Antibody design against ribosomal protein bS6

A tryptophan lies on the sheet face of small ribosomal subunit protein bS6, offering a broad aromatic surface to an approaching antibody. Around it are nonpolar strand residues, several charged side chains and a neighboring loop. Every structure and binding effect described here is a prediction from computation, and none is a measurement.

Target sequence: MKNYELMVLFSPELTSDALQKLQDKISHIITSAEGKVSKIDVWGRRPMAYKIKKFTDAVYSVYYFSLDTAKAQAAERDVLQTDGVIRHVFIIAEEQA

Starting antibody Fv: VH: EVQLVESGGGLVQPGGSLRLSCAASGFQRKLVFRHWVRQAPGKGLEWVAAILLYVQYTYYADSVKGRFTISADTSKNTAYLQMNSLRAEDTAVYYCSRKPSPKTMDVWGQGTLVTVSS VL: DIQMTQSPSSLSASVGDRVTITCRASQDIYGFLAWYQQKPGKAPKLLIYSGKSLDSGVPSRFSGSRSGTDFTLTISSLQPEDFATYYCQQSGIFGWTFGQGTKVEIK

This is the structural model for those sequences.
Amino acid sequence: MKNYELMVLFSPELTSDALQKLQDKISHIITSAEGKVSKIDVWGRRPMAYKIKKFTDAVYSVYYFSLDTAKAQAAERDVLQTDGVIRHVFIIAEEQA
Amino acid sequence: EVQLVESGGGLVQPGGSLRLSCAASGFQRKLVFRHWVRQAPGKGLEWVAAILLYVQYTYYADSVKGRFTISADTSKNTAYLQMNSLRAEDTAVYYCSRKPSPKTMDVWGQGTLVTVSS
Amino acid sequence: DIQMTQSPSSLSASVGDRVTITCRASQDIYGFLAWYQQKPGKAPKLLIYSGKSLDSGVPSRFSGSRSGTDFTLTISSLQPEDFATYYCQQSGIFGWTFGQGTKVEIK
């Protein structure tokens, strides 16, 4: 049981509806692993530091959640394999002071 | 609670340099923006620069590209704005803001005044 | 770059008046628009995010709405503490662009 931060970069070519469905799918990957999502921050369209799959920008979202550490690797793999995800950052969150 | 404190403002001649600091206290998420926003006397708000902590991605307004550099030392919970080749139009109160969500700039410092004058 | 056109630049109103301020984006910002209030000598204060969501502790007389790329801040019954400058800001596309501001004055 640890807290995580997951940043997901989605294809900038998605319609608003398709984007919303993918954002919900990422939440479902977490909840299907019995995780609990505490917050979702939608950052919108931002440049990337490097070109990835011909894209120079992406739509960013950050998920804050708790998950059993034994399930984290599988959840991360499912996120990366989702069509429309071009990159992710999956990290353990800081403990509250 | 999170608090932000800016420092490093002052009087500087055109062409000079200053380094602003923004120290954060309290709980910090790793994937969060720190912003610099400025306001010239009697004028509106102007976004200047941002850094996404942890991954260190940096973003600049066109008016400051090539002259200003935003950076962060996450071990000190402090962001910096290195301002070079300063011009009179850079005179402003500089606010630091934390944005844990792109929806909001939800924590602001008190501001630090930069005056560029001969 | 995205442009945020805010109108009017200033207005005069009396306590109890309904006040409407508009902000137009030059392109789609996906509803990610914030409204800020700023009083002289103070840092800005968030009122509304995502076009229409009130921030915690903001009085219900403030409301936001969206029609496409047009966004509106409404104060249903102006109070003495509401005399301030208001800014919109987009956060849906790179640039975190502010509108030029609307000064709301007494009278």

Antibody residues are marked heavy or light and numbered sequentially along each chain; residues without a chain name belong to the target. The tryptophan is W43. At the start, heavy F33 and heavy L52 rest against it, CDR-H1 reaches E5 and I91, CDR-H2 extends from V89 to A49, and CDR-L3 runs beside R45 through P47. Each variant is made from, and compared with, the parent sequence, meaning the best design so far.

1. Heavy P100D replaces a CDR-H3 proline that only grazes W43. The variant is less likely to bind, by the model, and has no reliable pose from which to read contacts. Proline restricts the backbone, so its removal may loosen the loop.

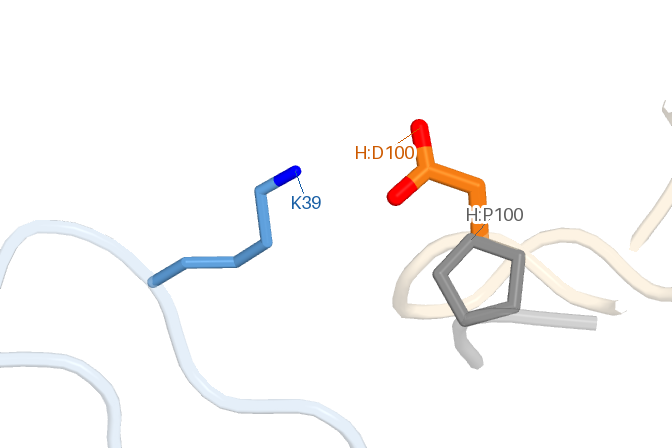
Heavy P100D is shown near K39, with the old side chain gray, the new one orange and the target's residues blue. These views use one predicted model apiece and draw its polar contacts as dashes; the text follows the consensus of the predictions, so the two can differ.

2. Heavy L52F/light S91G changes a leucine lying against M7 and W43, and a serine with a backbone hydrogen bond to R46. The pair is computed to be unfavorable, and its placement is uncertain. The ring may crowd the sheet or the glycine may slacken CDR-L3; the effects cannot be separated.

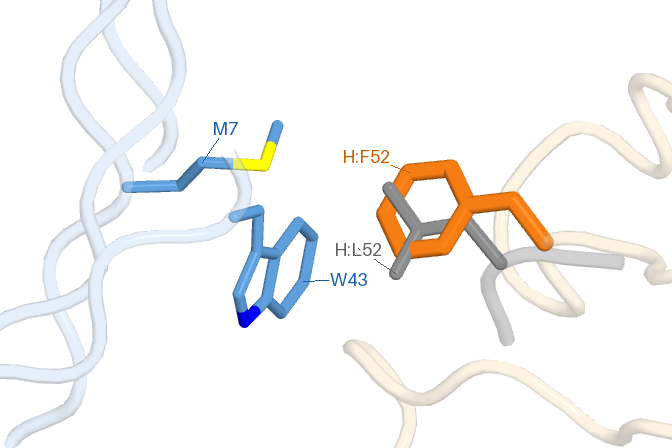
Heavy L52F is shown with M7 and W43.

3. In heavy Q28K/L31I, the glutamine barely reaches E94, while the leucine contacts E5, V62 and I91 and makes backbone hydrogen bonds to E5 and Y64. This variant is expected to be a stronger binder and becomes the parent sequence. The pose shifts: heavy K28 brushes E5, and heavy I31 trades V62 and Y64 for M7 and V89. Heavy Y57 gains M48 and Y50, while heavy F27 leaves Q96 and light F32 leaves V42. Better nonpolar packing is a plausible reason, though neither substitution is tested alone.

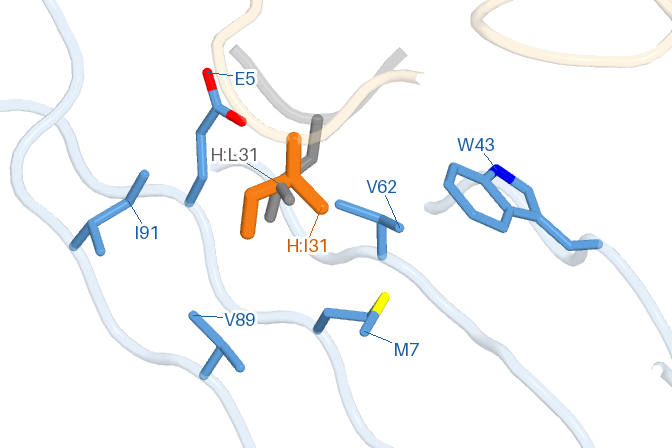
Heavy L31I is shown among E5, M7, W43, V62, V89 and I91.

4. Heavy Y54A/light G92A alters a tyrosine resting on I91 and a glycine with a backbone hydrogen bond to R46. By the model, binding is much less likely, and no dependable pose emerges. Removing the ring could uncover I91, and even a methyl group could disturb a turn that needs glycine.

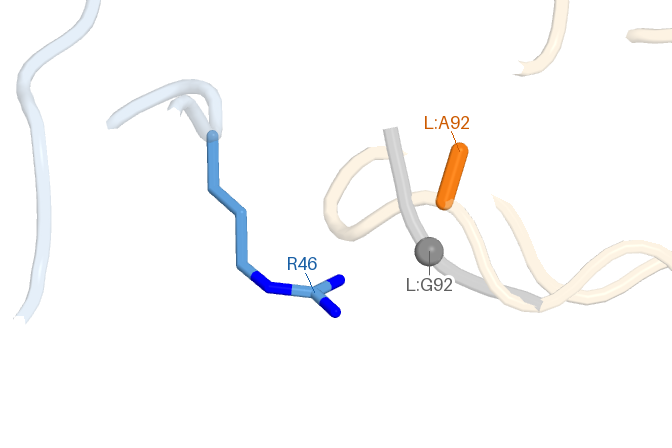
Light G92A is shown beside R46, with the variant laid onto the earlier design's pose.

5. Light I93T puts a smaller, polar side chain where isoleucine makes only glancing contact with R46 and P47. The substitution is computed to be strongly unfavorable. The threonine gains a backbone hydrogen bond to R46, but the antibody moves, breaking the salt bridge from heavy R29 to D41 and taking heavy Y57 off M48 and Y50. Those distant losses appear to outweigh the gains.

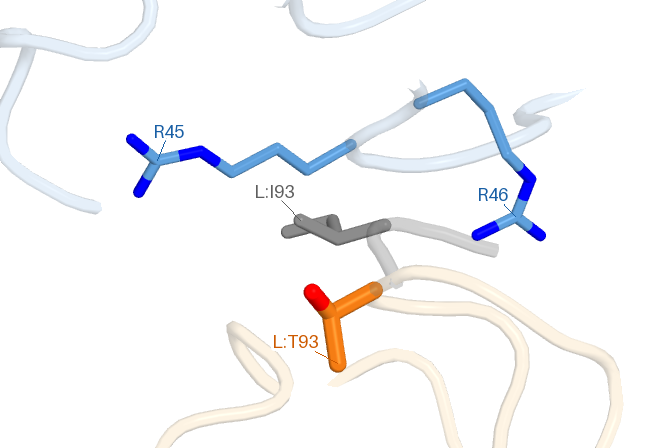
Light I93T is shown with R45 and R46, with the old binder laid onto the new pose.

6. Heavy Y54G/light G92I removes the side chain that covers I91 and adds a branched one where the backbone bonds to R46. A much weaker binder is expected, and the model cannot place it with confidence. Lost packing and a strained turn are both possible. Since these positions change together here and in variant 4, neither can be singled out.

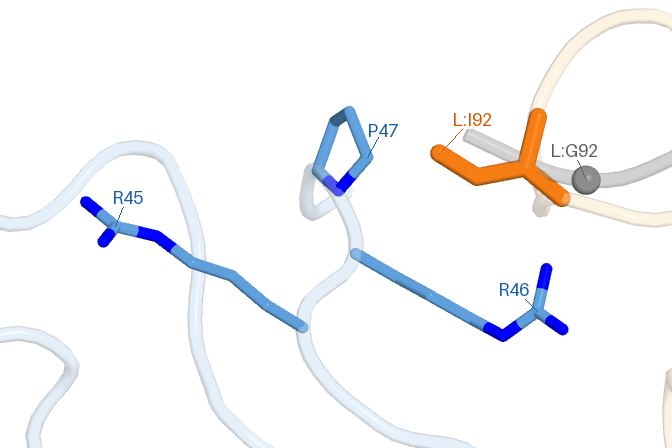
Light G92I is shown alongside R45, R46 and P47.

7. Heavy F33I exchanges the ring lying against W43 for an aliphatic group. The variant is far less likely to bind, by the model. Isoleucine still touches W43, but in a shifted pose heavy I31 moves from V89 toward W43 and V62, heavy L52 loses M7, and heavy Y57 loses Y50. The flat ring probably seats the antibody in a way that a smaller, branched group cannot.

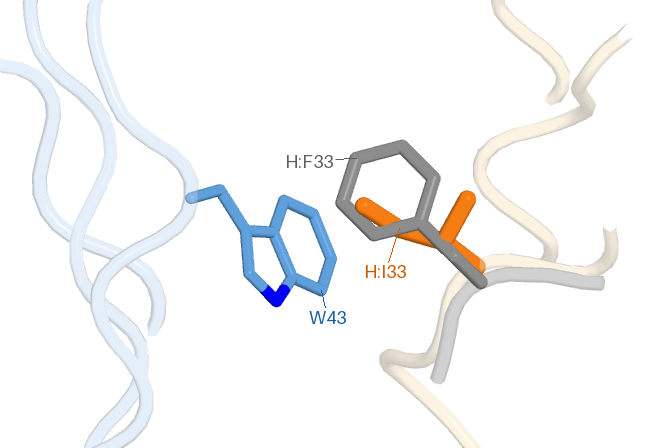
Heavy F33I is shown against W43, with the old binder laid onto the new pose.

8. Heavy R29Y replaces an arginine that forms a salt bridge with D41 and lies against Y64 and the like-charged K39. The computed effect is highly unfavorable. Tyrosine contacts E5 and Y64, the pose changes, and heavy I31 no longer packs against E5 or V89. Pairing with D41 seems to be worth more than relief from the nearby positive charge.

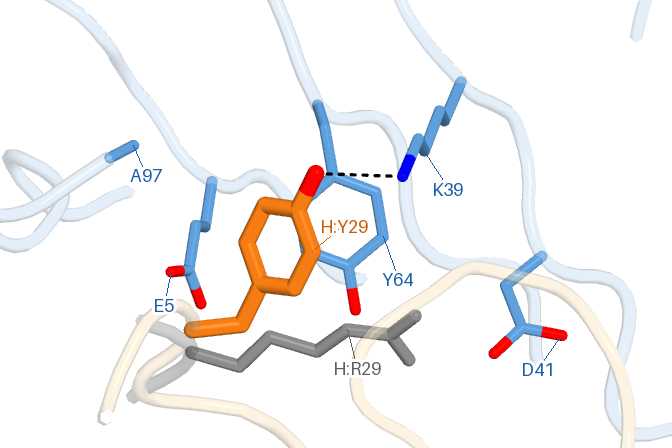
Heavy R29Y is shown with E5, K39, D41 and Y64.

9. Heavy F27E/Y59K introduces charges at a phenylalanine with no persistent target contact and a tyrosine that hydrogen-bonds to the backbone of P47. This is expected to be a far weaker binder, and its pose is unresolved. Losing the tyrosine's bond may matter, but the phenylalanine could also support CDR-H1 from within.

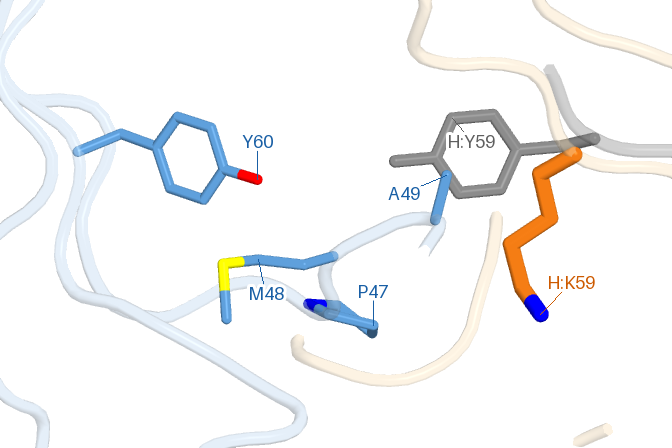
Heavy Y59K is shown near P47, M48, A49 and Y60.

10. Heavy I31W enlarges the side chain that fits among E5, M7, V89 and I91. By the model, the chance of binding falls sharply, and no convincing complex forms. A space that accepts leucine or isoleucine is probably too tight for an indole ring.

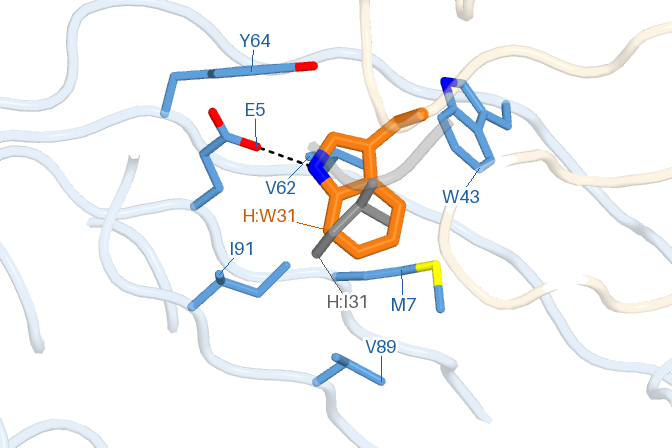
Heavy I31W is shown among E5, M7, W43, V89 and I91.

11. Heavy P100V puts an uncharged residue in place of the proline at the edge of W43. It is computed to be unfavorable. Valine makes a backbone hydrogen bond to K39 and heavy K99 reaches W43, but heavy R29 loses its salt bridge with D41 and heavy Y57 leaves M48 and Y50. Both valine and aspartate fare worse here, suggesting that proline contributes through loop shape.

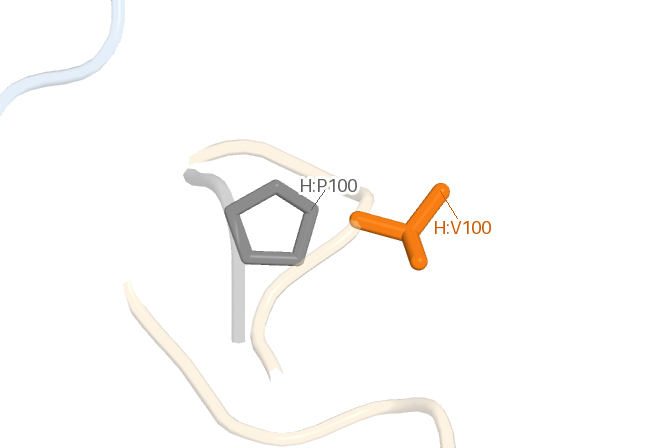
Heavy P100V is shown with the old binder laid onto the new pose and no target residue close enough to be drawn.

12. Heavy K30R keeps the charge of a lysine that rests on I91, hydrogen-bonds to the backbone of I92 and uses its own backbone to bond to E5. The expected result is a much weaker binder. Arginine retains these interactions and adds A93 and E94, while light G92 loses its bond to R46. The contacts do not readily explain so large a drop.

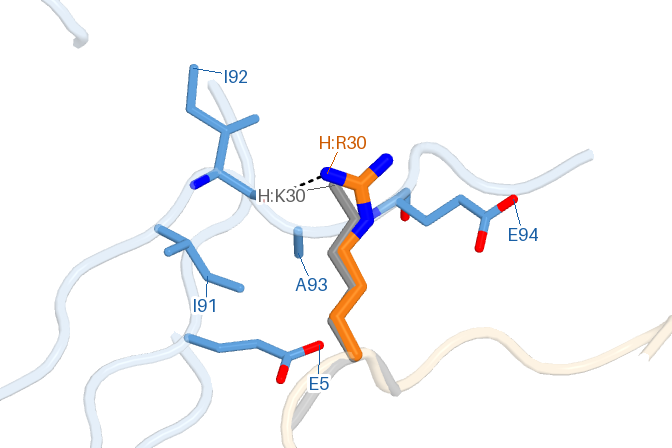
Heavy K30R is shown with E5, I91, I92, A93 and E94.

13. Heavy L52H places a polar ring where leucine meets M7 and W43. Binding becomes much less likely, by the model, with no trustworthy pose. Histidine may be costly to bury here, and its shape may fit poorly, as may that of phenylalanine in variant 2.

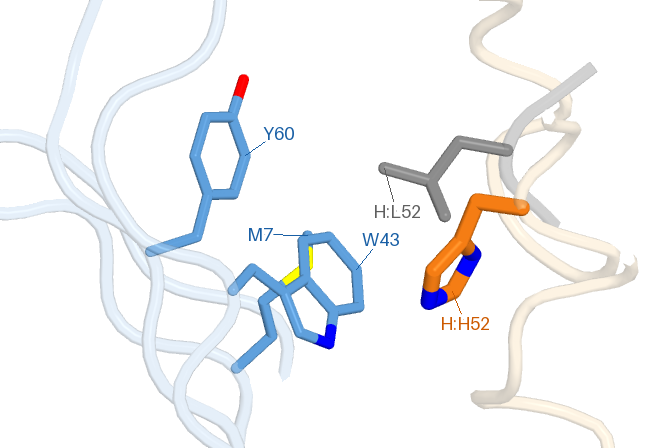
Heavy L52H is shown with M7, W43 and Y60.

14. Heavy K30L removes the amino group from the residue that lies on I91 and bonds to E5 and I92. This is computed to be very unfavorable. Leucine keeps the backbone bond to E5 and contacts I91 and A93, but the bond to I92 disappears, as does the salt bridge from heavy R29 to D41. Taken with variant 12, this suggests that the position needs lysine's particular combination of a slender chain and a charged tip.

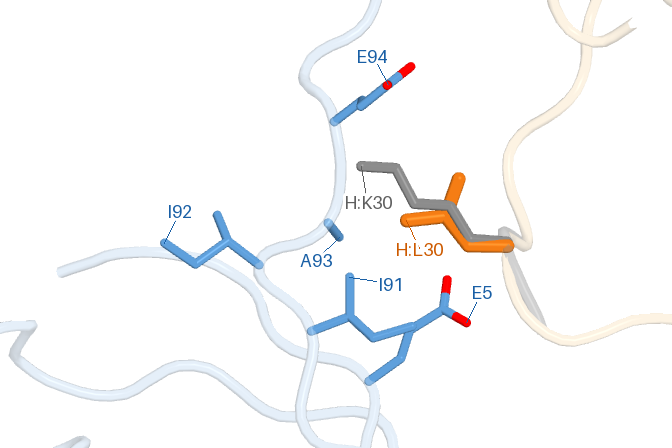
Heavy K30L is shown with E5, I91, I92, A93 and E94.

15. Heavy Y57F removes the hydroxyl from a tyrosine that hydrogen-bonds to R87 and lies against M48, A49, Y50 and R87. The variant is more likely to bind, by the model, and becomes the parent sequence. Phenylalanine gives up R87, keeps the three loop residues and adds L9, I52 and Y60. Without a polar tip to satisfy, the ring can probably settle further into this hydrophobic pocket.

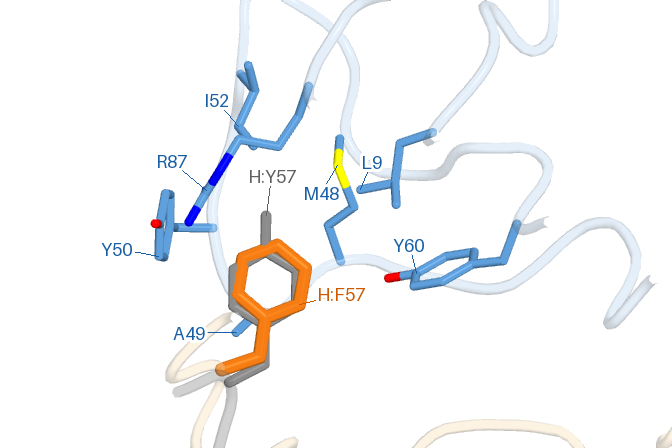
Heavy Y57F is shown among L9, M48, A49, Y50, I52, Y60 and R87.

16. Heavy V55L/light F32N changes a valine that touches V89 and makes a backbone hydrogen bond to R87, along with a phenylalanine that has no lasting target contact. Predicted binding is essentially unchanged, and the parent sequence is kept. Leucine adds M7 and L9 but loses the bond to R87, while asparagine just reaches R46. The gains and losses may cancel.

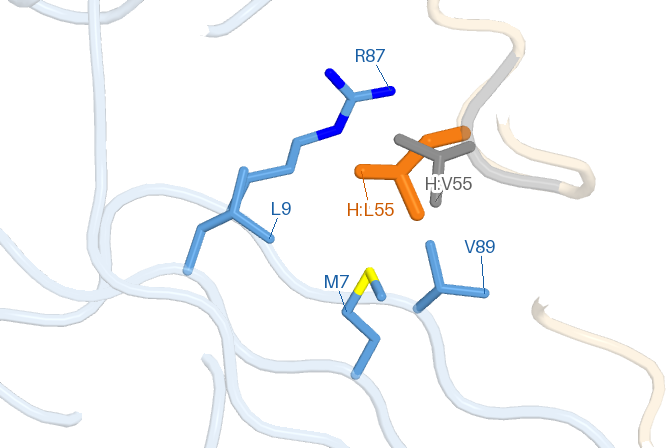
Heavy V55L is shown with M7, L9, R87 and V89.

17. Heavy V55L/P100D changes the same valine beside R87 and V89, together with the proline, which now grazes D41 as well as W43. A weaker binder is expected. Leucine contacts M7, L9, R87 and V89, but the aspartate sits near the like-charged D41, heavy K99 approaches R46, and heavy F57 loses I52. Charge repulsion and altered loop shape are plausible causes, consistent with variant 1, although the leucine's share is not isolated.

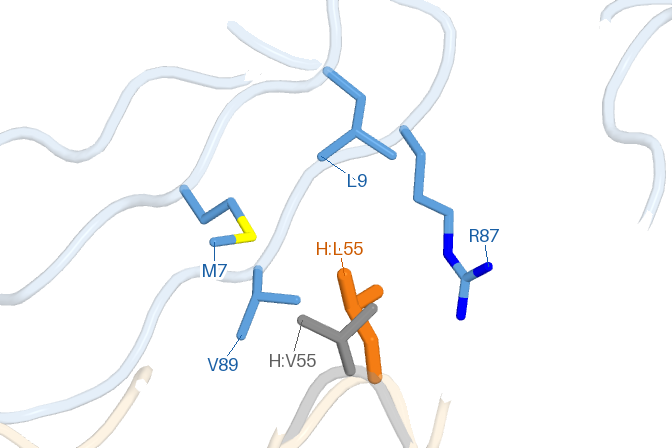
Heavy V55L is shown against M7, L9, R87 and V89.

The best design overall is variant 15, which carries heavy Q28K/L31I/Y57F and the original light chain. It is expected to be a much stronger binder than the starting antibody, and its interface is predicted with confidence.

Final sequence: VH: EVQLVESGGGLVQPGGSLRLSCAASGFKRKIVFRHWVRQAPGKGLEWVAAILLYVQFTYYADSVKGRFTISADTSKNTAYLQMNSLRAEDTAVYYCSRKPSPKTMDVWGQGTLVTVSS VL: DIQMTQSPSSLSASVGDRVTITCRASQDIYGFLAWYQQKPGKAPKLLIYSGKSLDSGVPSRFSGSRSGTDFTLTISSLQPEDFATYYCQQSGIFGWTFGQGTKVEIK

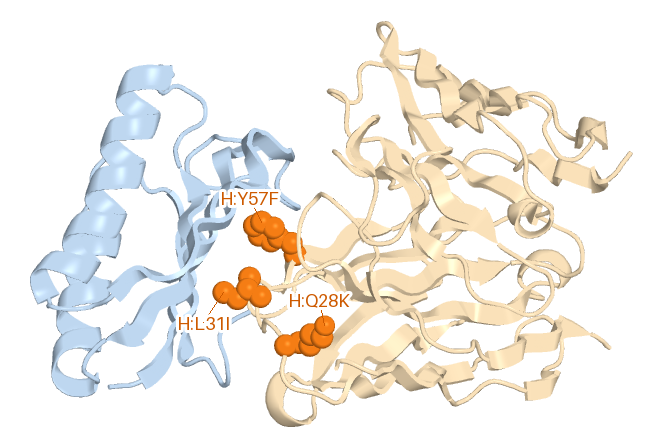
The whole final complex is shown with the target pale blue, the binder pale orange and the side chains that differ from the start as orange spheres.

The predictions favor closely fitted nonpolar side chains across the sheet and its neighboring loop. These are an aromatic ring at heavy 33 against W43, leucine at heavy 52 between M7 and W43, and a medium-sized aliphatic residue at heavy 31 over M7, V89 and I91. At heavy 57, phenylalanine is preferred to tyrosine in the pocket formed by L9, M48, A49, Y50, I52 and Y60.

At the polar rim, they favor arginine at heavy 29 to pair with D41, and lysine at heavy 30, which in the final model bonds to the backbone of I92 and forms a salt bridge with E94. Heavy P100 and light I93 are best kept despite their slight contact. Heavy Y54 on I91 and light G92 beside R46 also seem worth keeping, though they are only tested together.

The changes to avoid, by the model, are a bulky ring at heavy 31, a polar ring at heavy 52, an acid near D41, and substitutions that gain a local contact while pulling heavy R29 from D41 or the ring at heavy 57 from the target's loop.